Reading an antibody interface on Protein L

The binder covers a patch of Protein L made of short strands and their neighbouring loops, with small polar side chains, acidic residues, prolines and histidines. No binding was measured, so every structure and outcome here is a computer prediction.

The target sequence: MSSYSNESVLKEIVPSKTWWTTIYNPADTVPVSGIYRCLGCNREITSNESDHFPPQNHHQHTSAQGKIRWKLNVRTNTTGEL

The starting binder, an antibody Fv: VH: EVQLQQSGPELVKPGASVKVSCKASGYISTIALIYWVKQNHGESLEWIAYIRTRSGTPFYNQKFQGKATVTLDKSSSTAFMHLNSLTSEDSAVYYCARKEGSLEFWGQGTLVTVSA VL: QAVVTQESALTTSPGETVTLTCRSSTGAAEVLGKINWVQEKPDHLFSGLIGVWFYPSPGVPARFSGSLTGDKAVLTITGAQTEDEAIYFCALRTIDSIVFGGGTKLTVL

Numbering runs sequentially along each chain, not by an antibody scheme. Binder residues are marked VH or VL, and unmarked residues are the target's. Each round changes the reference, the best design so far, and is compared with it.

Q: Are VL lysine 34 to isoleucine and VL tyrosine 55 to phenylalanine, together, likely to make the binder stickier?

A: No, likely far less sticky. VL Lys34 in CDR-L1 hydrogen-bonds to Thr46. VL Tyr55 in CDR-L2 bonds to the backbone of Ala27 and Phe53 and rests against Ala27, His52 and Pro55. Neither replacement side chain can hydrogen-bond, which may explain the drop, but the variant has no reliable pose and the blame cannot be divided.

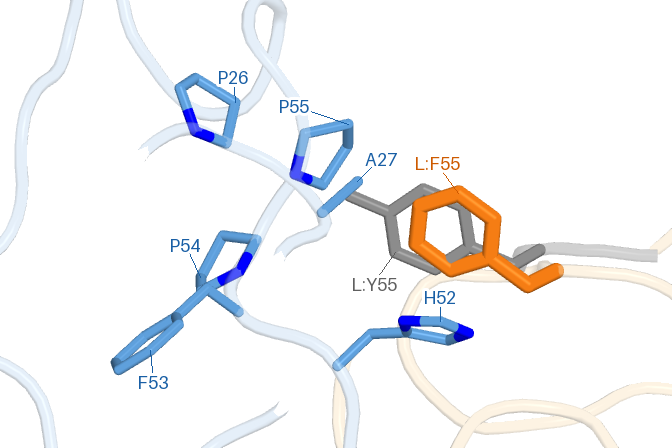
VL tyrosine 55 to phenylalanine near Ala27, His52, Phe53 and Pro55, with the old side chain gray, the new one orange and the target blue. Only one of the repeated predictions is pictured each time, with dashes for its possible hydrogen bonds; a bond that most other predictions lack is treated as absent in the text.

Q: Would VH phenylalanine 59 to tryptophan give a stronger or a weaker candidate for binding?

A: Neither; it seems equivalent. This CDR-H2 ring lies against Thr78, and the larger one lies against Thr79 instead, apparently an even trade. The phenylalanine stays.

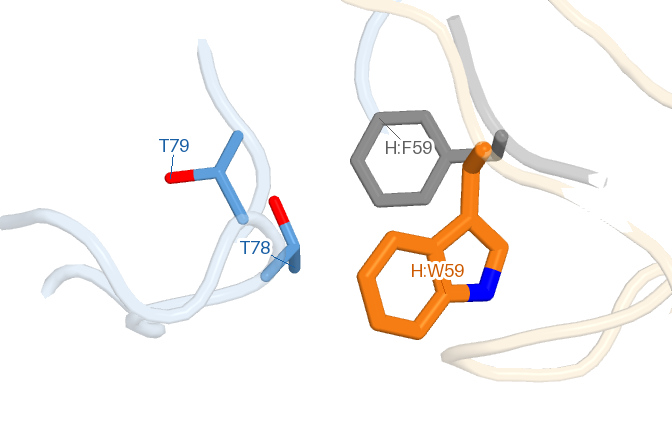
VH phenylalanine 59 to tryptophan beside Thr78 and Thr79.

Q: Does VL lysine 34 to alanine make the binder stick better?

A: No, predicted binding is worse. Alanine cannot supply the lysine's hydrogen bonds to Thr46, and the complex becomes uncertain. A long polar side chain appears useful here.

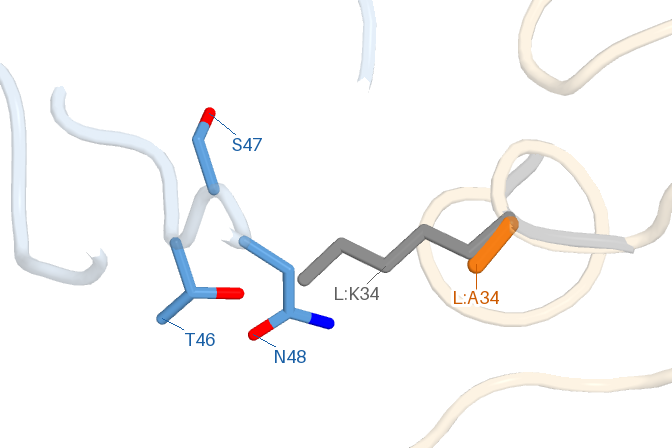
VL lysine 34 to alanine near Thr46, Ser47 and Asn48.

Q: Relative to the reference, is the VL threonine 94 to glycine variant tighter or looser?

A: Neither; modelled affinity is about the same. The CDR-L3 threonine only grazes Asn48, while glycine forms a backbone hydrogen bond with it. VH Thr57 also meets Thr79, and VL Ile95 meets Thr78. These extra contacts bring no clear benefit, and the change is left behind.

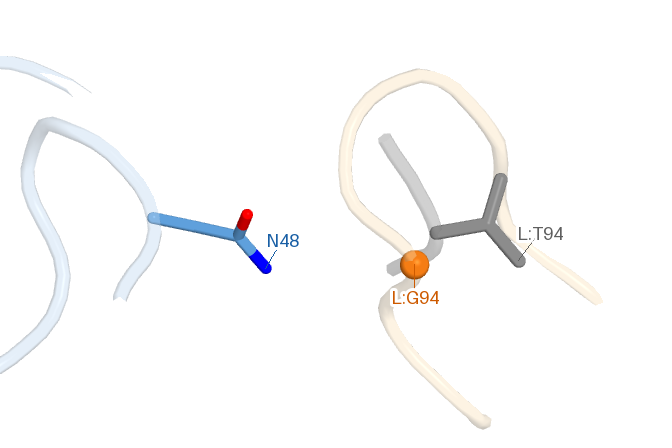
VL threonine 94 to glycine beside Asn48.

Q: Is VL glutamate 30 to leucine likely to make the binder stickier?

A: No, likely less sticky. The CDR-L1 glutamate merely brushes Ile45, and the leucine variant cannot be placed with confidence. So faint a contact does not explain the loss.

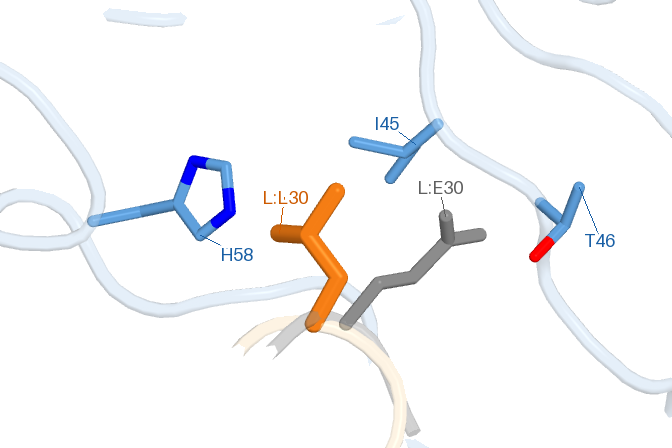
VL glutamate 30 to leucine near Ile45, Thr46 and His58.

Q: Would VL tyrosine 55 to serine give a stronger or a weaker candidate?

A: Weaker, it seems, and with no dependable pose. Serine keeps a hydroxyl but lacks the ring that lies against Ala27, His52 and Pro55, and is probably too short to reach the target backbone. With the first round, this suggests that tyrosine's bulk and polar tip work together, although phenylalanine is never tested alone.

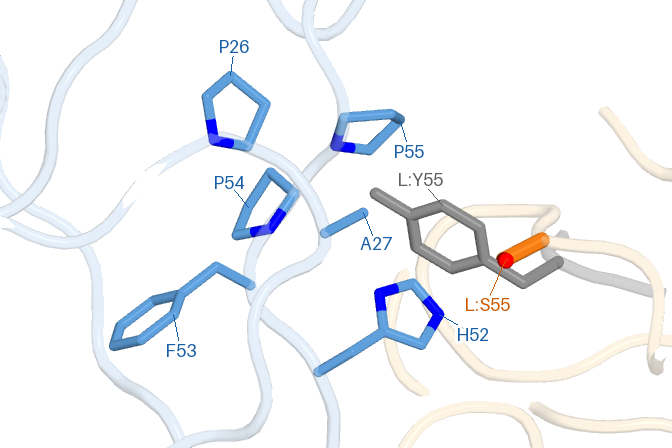
VL tyrosine 55 to serine near Ala27, His52, Phe53 and Pro55.

Q: Does VH serine 102 to threonine help the binder hold on?

A: No, computed binding is worse. The CDR-H3 serine has a backbone hydrogen bond with His52, whereas threonine just leans against that residue. Its extra methyl group may disturb the loop's fit.

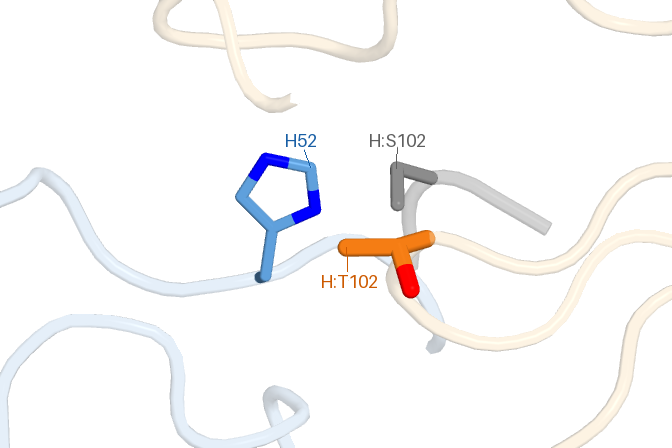
VH serine 102 to threonine beside His52.

Q: Is the VH glutamate 100 to lysine variant tighter or looser than the reference?

A: Neither; predicted affinity roughly matches. Glutamate at this CDR-H3 position hardly reaches Ser50, while lysine contacts Thr29 and makes a backbone hydrogen bond with His52. However, VH Phe59 leaves Thr78, VH Ser102 loses its bond to His52, and VL Arg93 loses its bond to the Glu49 backbone. Gains and losses seem to cancel, so glutamate stays.

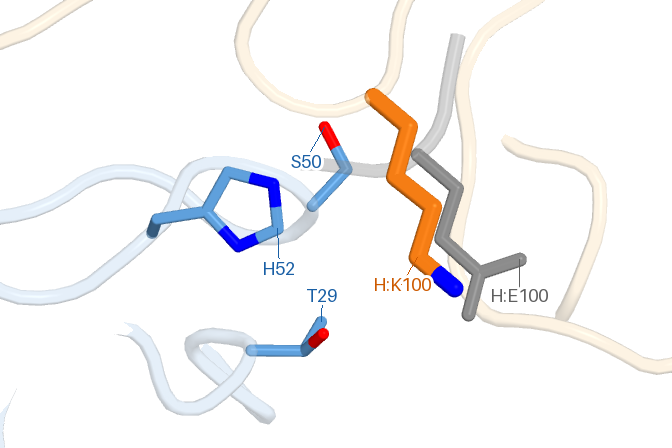
VH glutamate 100 to lysine near Thr29, Ser50 and His52.

Q: Is VH glycine 101 to tyrosine likely to make the binder stickier?

A: No, likely less sticky. This CDR-H3 glycine hydrogen-bonds with Ser50, backbone to backbone. With tyrosine, no convincing pose emerges, perhaps because such a close approach leaves no room for a ring.

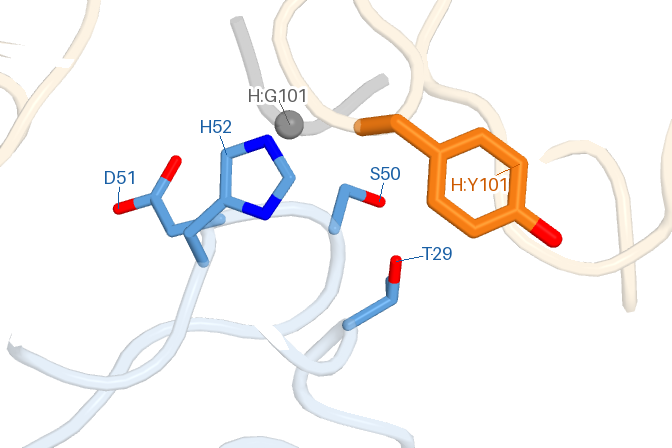
VH glycine 101 to tyrosine near Thr29, Ser50, Asp51 and His52.

Q: Would VH glycine 101 to methionine give a stronger or a weaker candidate?

A: Much weaker, it seems. Even a flexible side chain leaves the pose unresolved. Both results suggest that the bond to Ser50 depends on glycine's small size or its backbone freedom.

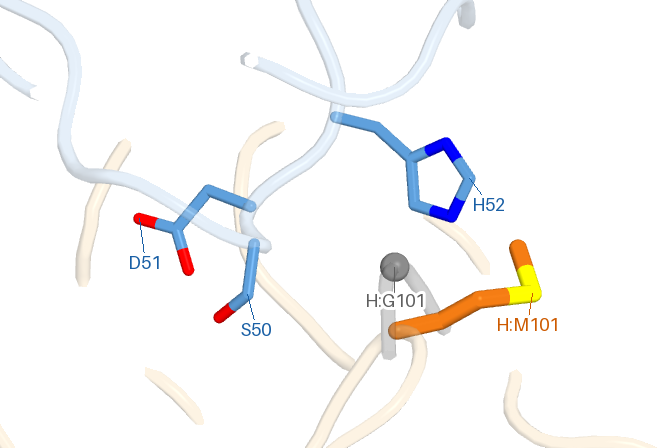
VH glycine 101 to methionine near Ser50, Asp51 and His52.

Q: Does VL valine 52 to histidine make the binder stick better?

A: No, modelled binding is worse. The CDR-L2 valine sits against Asp51. Histidine might in principle bond to that acid, but the variant has no trustworthy pose. The ring may be too bulky, and the starting design remains the reference.

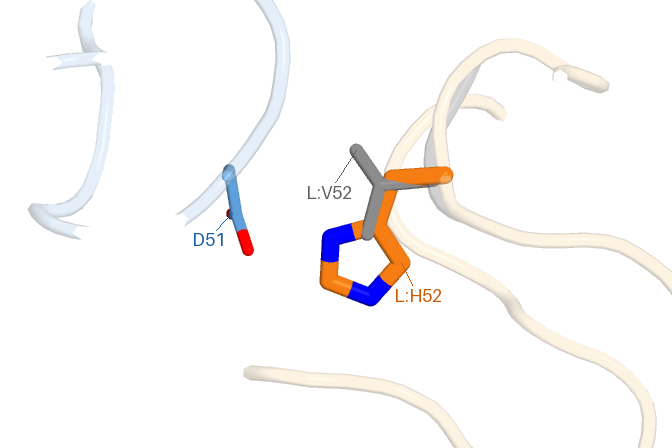
VL valine 52 to histidine beside Asp51.

Q: Relative to the reference, is the VH lysine 99 to tyrosine variant tighter or looser?

A: Tighter, the prediction says. The CDR-H3 lysine forms a salt bridge with Asp51. Tyrosine hydrogen-bonds to the same acid and also lies across it and Ser50, so it plausibly wins by combining a polar bond with a broad contact surface.

The surroundings shift too. VH Leu33 now meets Ser50, and VH Glu100 touches and bonds to Thr29. Meanwhile VH Ile31 leaves Pro31 and Glu49, and VH Arg52 loses its bond to Thr78. This variant becomes the reference.

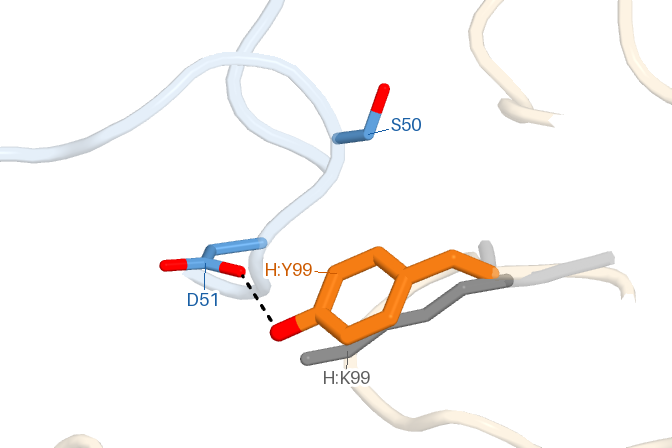
VH lysine 99 to tyrosine beside Ser50 and Asp51.

Q: Are VH isoleucine 31 to leucine and VL aspartate 96 to asparagine, together, likely to make the binder stickier?

A: Yes, likely stickier. In CDR-H1, leucine keeps the Thr29 contact and a backbone hydrogen bond with Ser50, but its side chain meets Pro31 in place of Ser50. In CDR-L3, aspartate has no lasting contact, while the neutral asparagine bonds to the Thr78 backbone. VL Lys34 loses its bonds to Thr46, so these are evidently not indispensable. Either change could account for the gain, and both go forward.

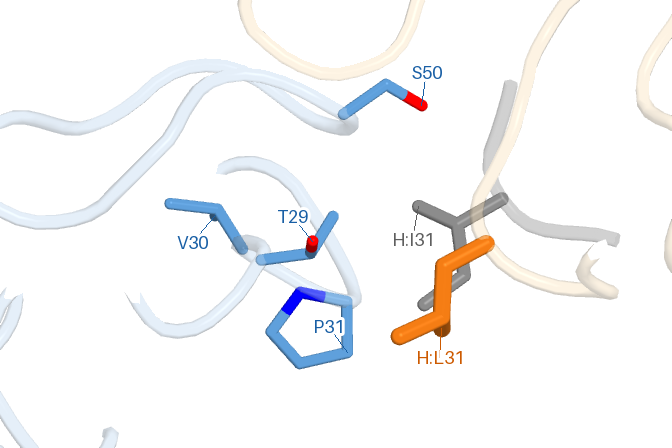
VH isoleucine 31 to leucine near Thr29, Pro31 and Ser50.

Q: Would reverting VH tyrosine 99 to lysine give a stronger or a weaker candidate?

A: Weaker, it seems. Lysine restores the Asp51 salt bridge and makes a backbone hydrogen bond with Ser50, but the ring's packing disappears, as does a backbone bond between VH Glu100 and His52. Tyrosine is now favored in two backgrounds, and it stays.

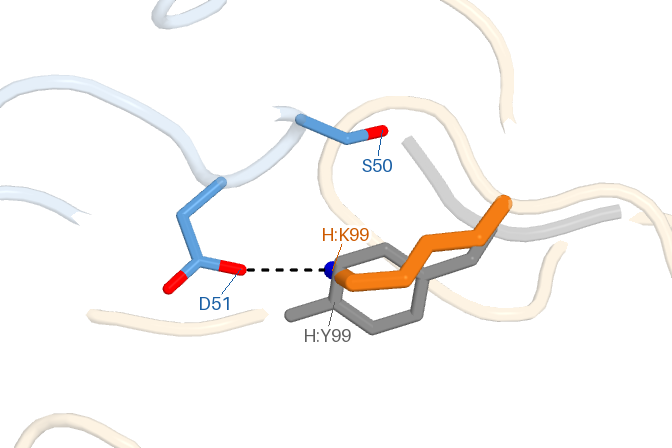
VH tyrosine 99 to lysine beside Ser50 and Asp51.

Q: Does VL isoleucine 95 to glutamate improve the binder's hold?

A: Yes, predicted binding improves. Both side chains at this CDR-L3 position rest against Thr78, and with glutamate, VL Lys34 regains its bond to the Thr46 backbone. The benefit may be indirect, since the local contact does not explain it. The change joins the reference.

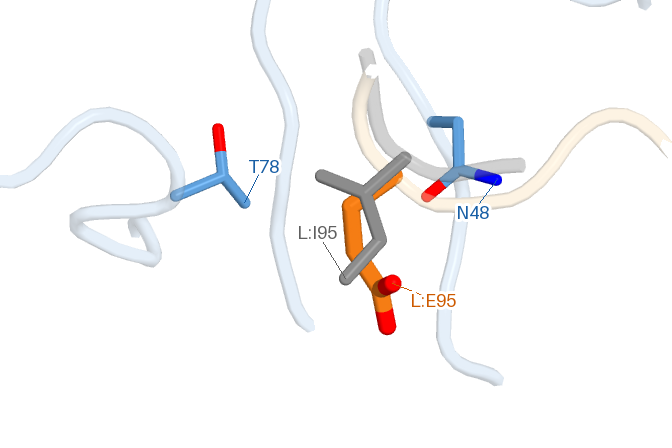
VL isoleucine 95 to glutamate near Asn48 and Thr78.

Q: Is the VL valine 52 to tyrosine variant tighter or looser than the reference?

A: Looser, by prediction. Valine now touches both Asp51 and His52, while tyrosine keeps only Asp51. VL Glu95 gains contact with Asn48, but VL Lys34 again loses its Thr46 bond. As with histidine, a ring seems to fit poorly, so valine stays.

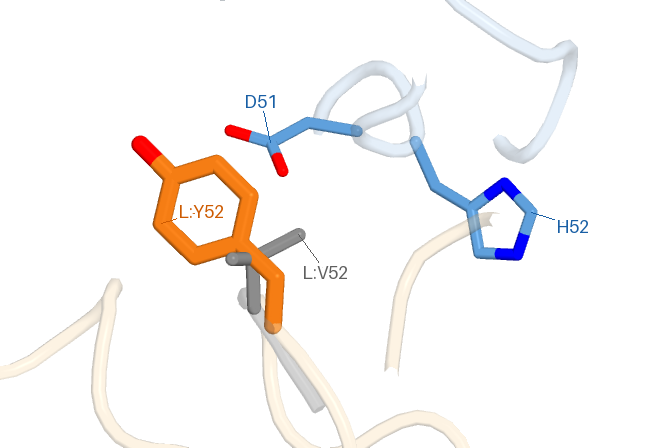
VL valine 52 to tyrosine beside Asp51 and His52.

The best design overall combines VH isoleucine 31 to leucine, VH lysine 99 to tyrosine, VL isoleucine 95 to glutamate and VL aspartate 96 to asparagine. It is predicted to bind far better than the start, with moderate confidence in its interface.

Its sequence: VH: EVQLQQSGPELVKPGASVKVSCKASGYISTLALIYWVKQNHGESLEWIAYIRTRSGTPFYNQKFQGKATVTLDKSSSTAFMHLNSLTSEDSAVYYCARYEGSLEFWGQGTLVTVSA VL: QAVVTQESALTTSPGETVTLTCRSSTGAAEVLGKINWVQEKPDHLFSGLIGVWFYPSPGVPARFSGSLTGDKAVLTITGAQTEDEAIYFCALRTENSIVFGGGTKLTVL

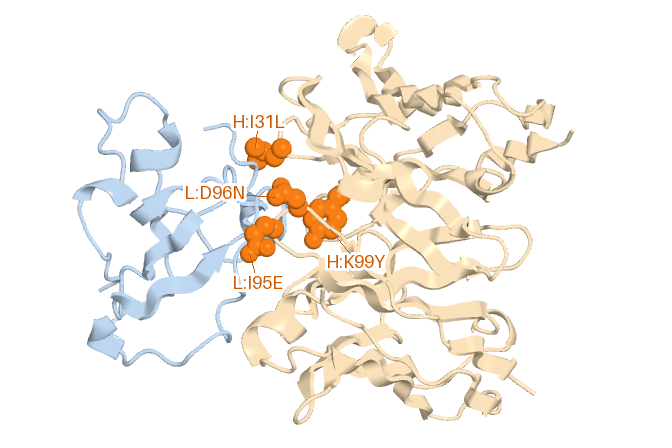
The final complex, with the target pale blue, the binder pale orange and the changed side chains as orange spheres.

The predictions favor a close fit along the target's Glu49 to Phe53 stretch. They prefer tyrosine at VH 99 to cover Ser50 and bond to Asp51, glycine at VH 101 to approach the backbone, and a compact valine at VL 52. VH Arg52 and VL Arg93 form salt bridges with Glu49 and Asp51 respectively, and VL Trp53 covers Pro54, Pro55 and His58, though none of the three is varied.

Around that core, they favor tyrosine at VL 55 for packing and bonds to the target backbone, lysine at VL 34 near Thr46, and glutamate at VL 95 beside Thr78. VH Leu31 and VL Asn96 are supported only as a pair, while VH 59, VH 100 and VL 94 tolerate the alternatives tried. The changes to avoid, on these predictions, are bulk at VH 101, rings at VL 52, threonine at VH 102, leucine at VL 30, and shortening VL Lys34 or VL Tyr55.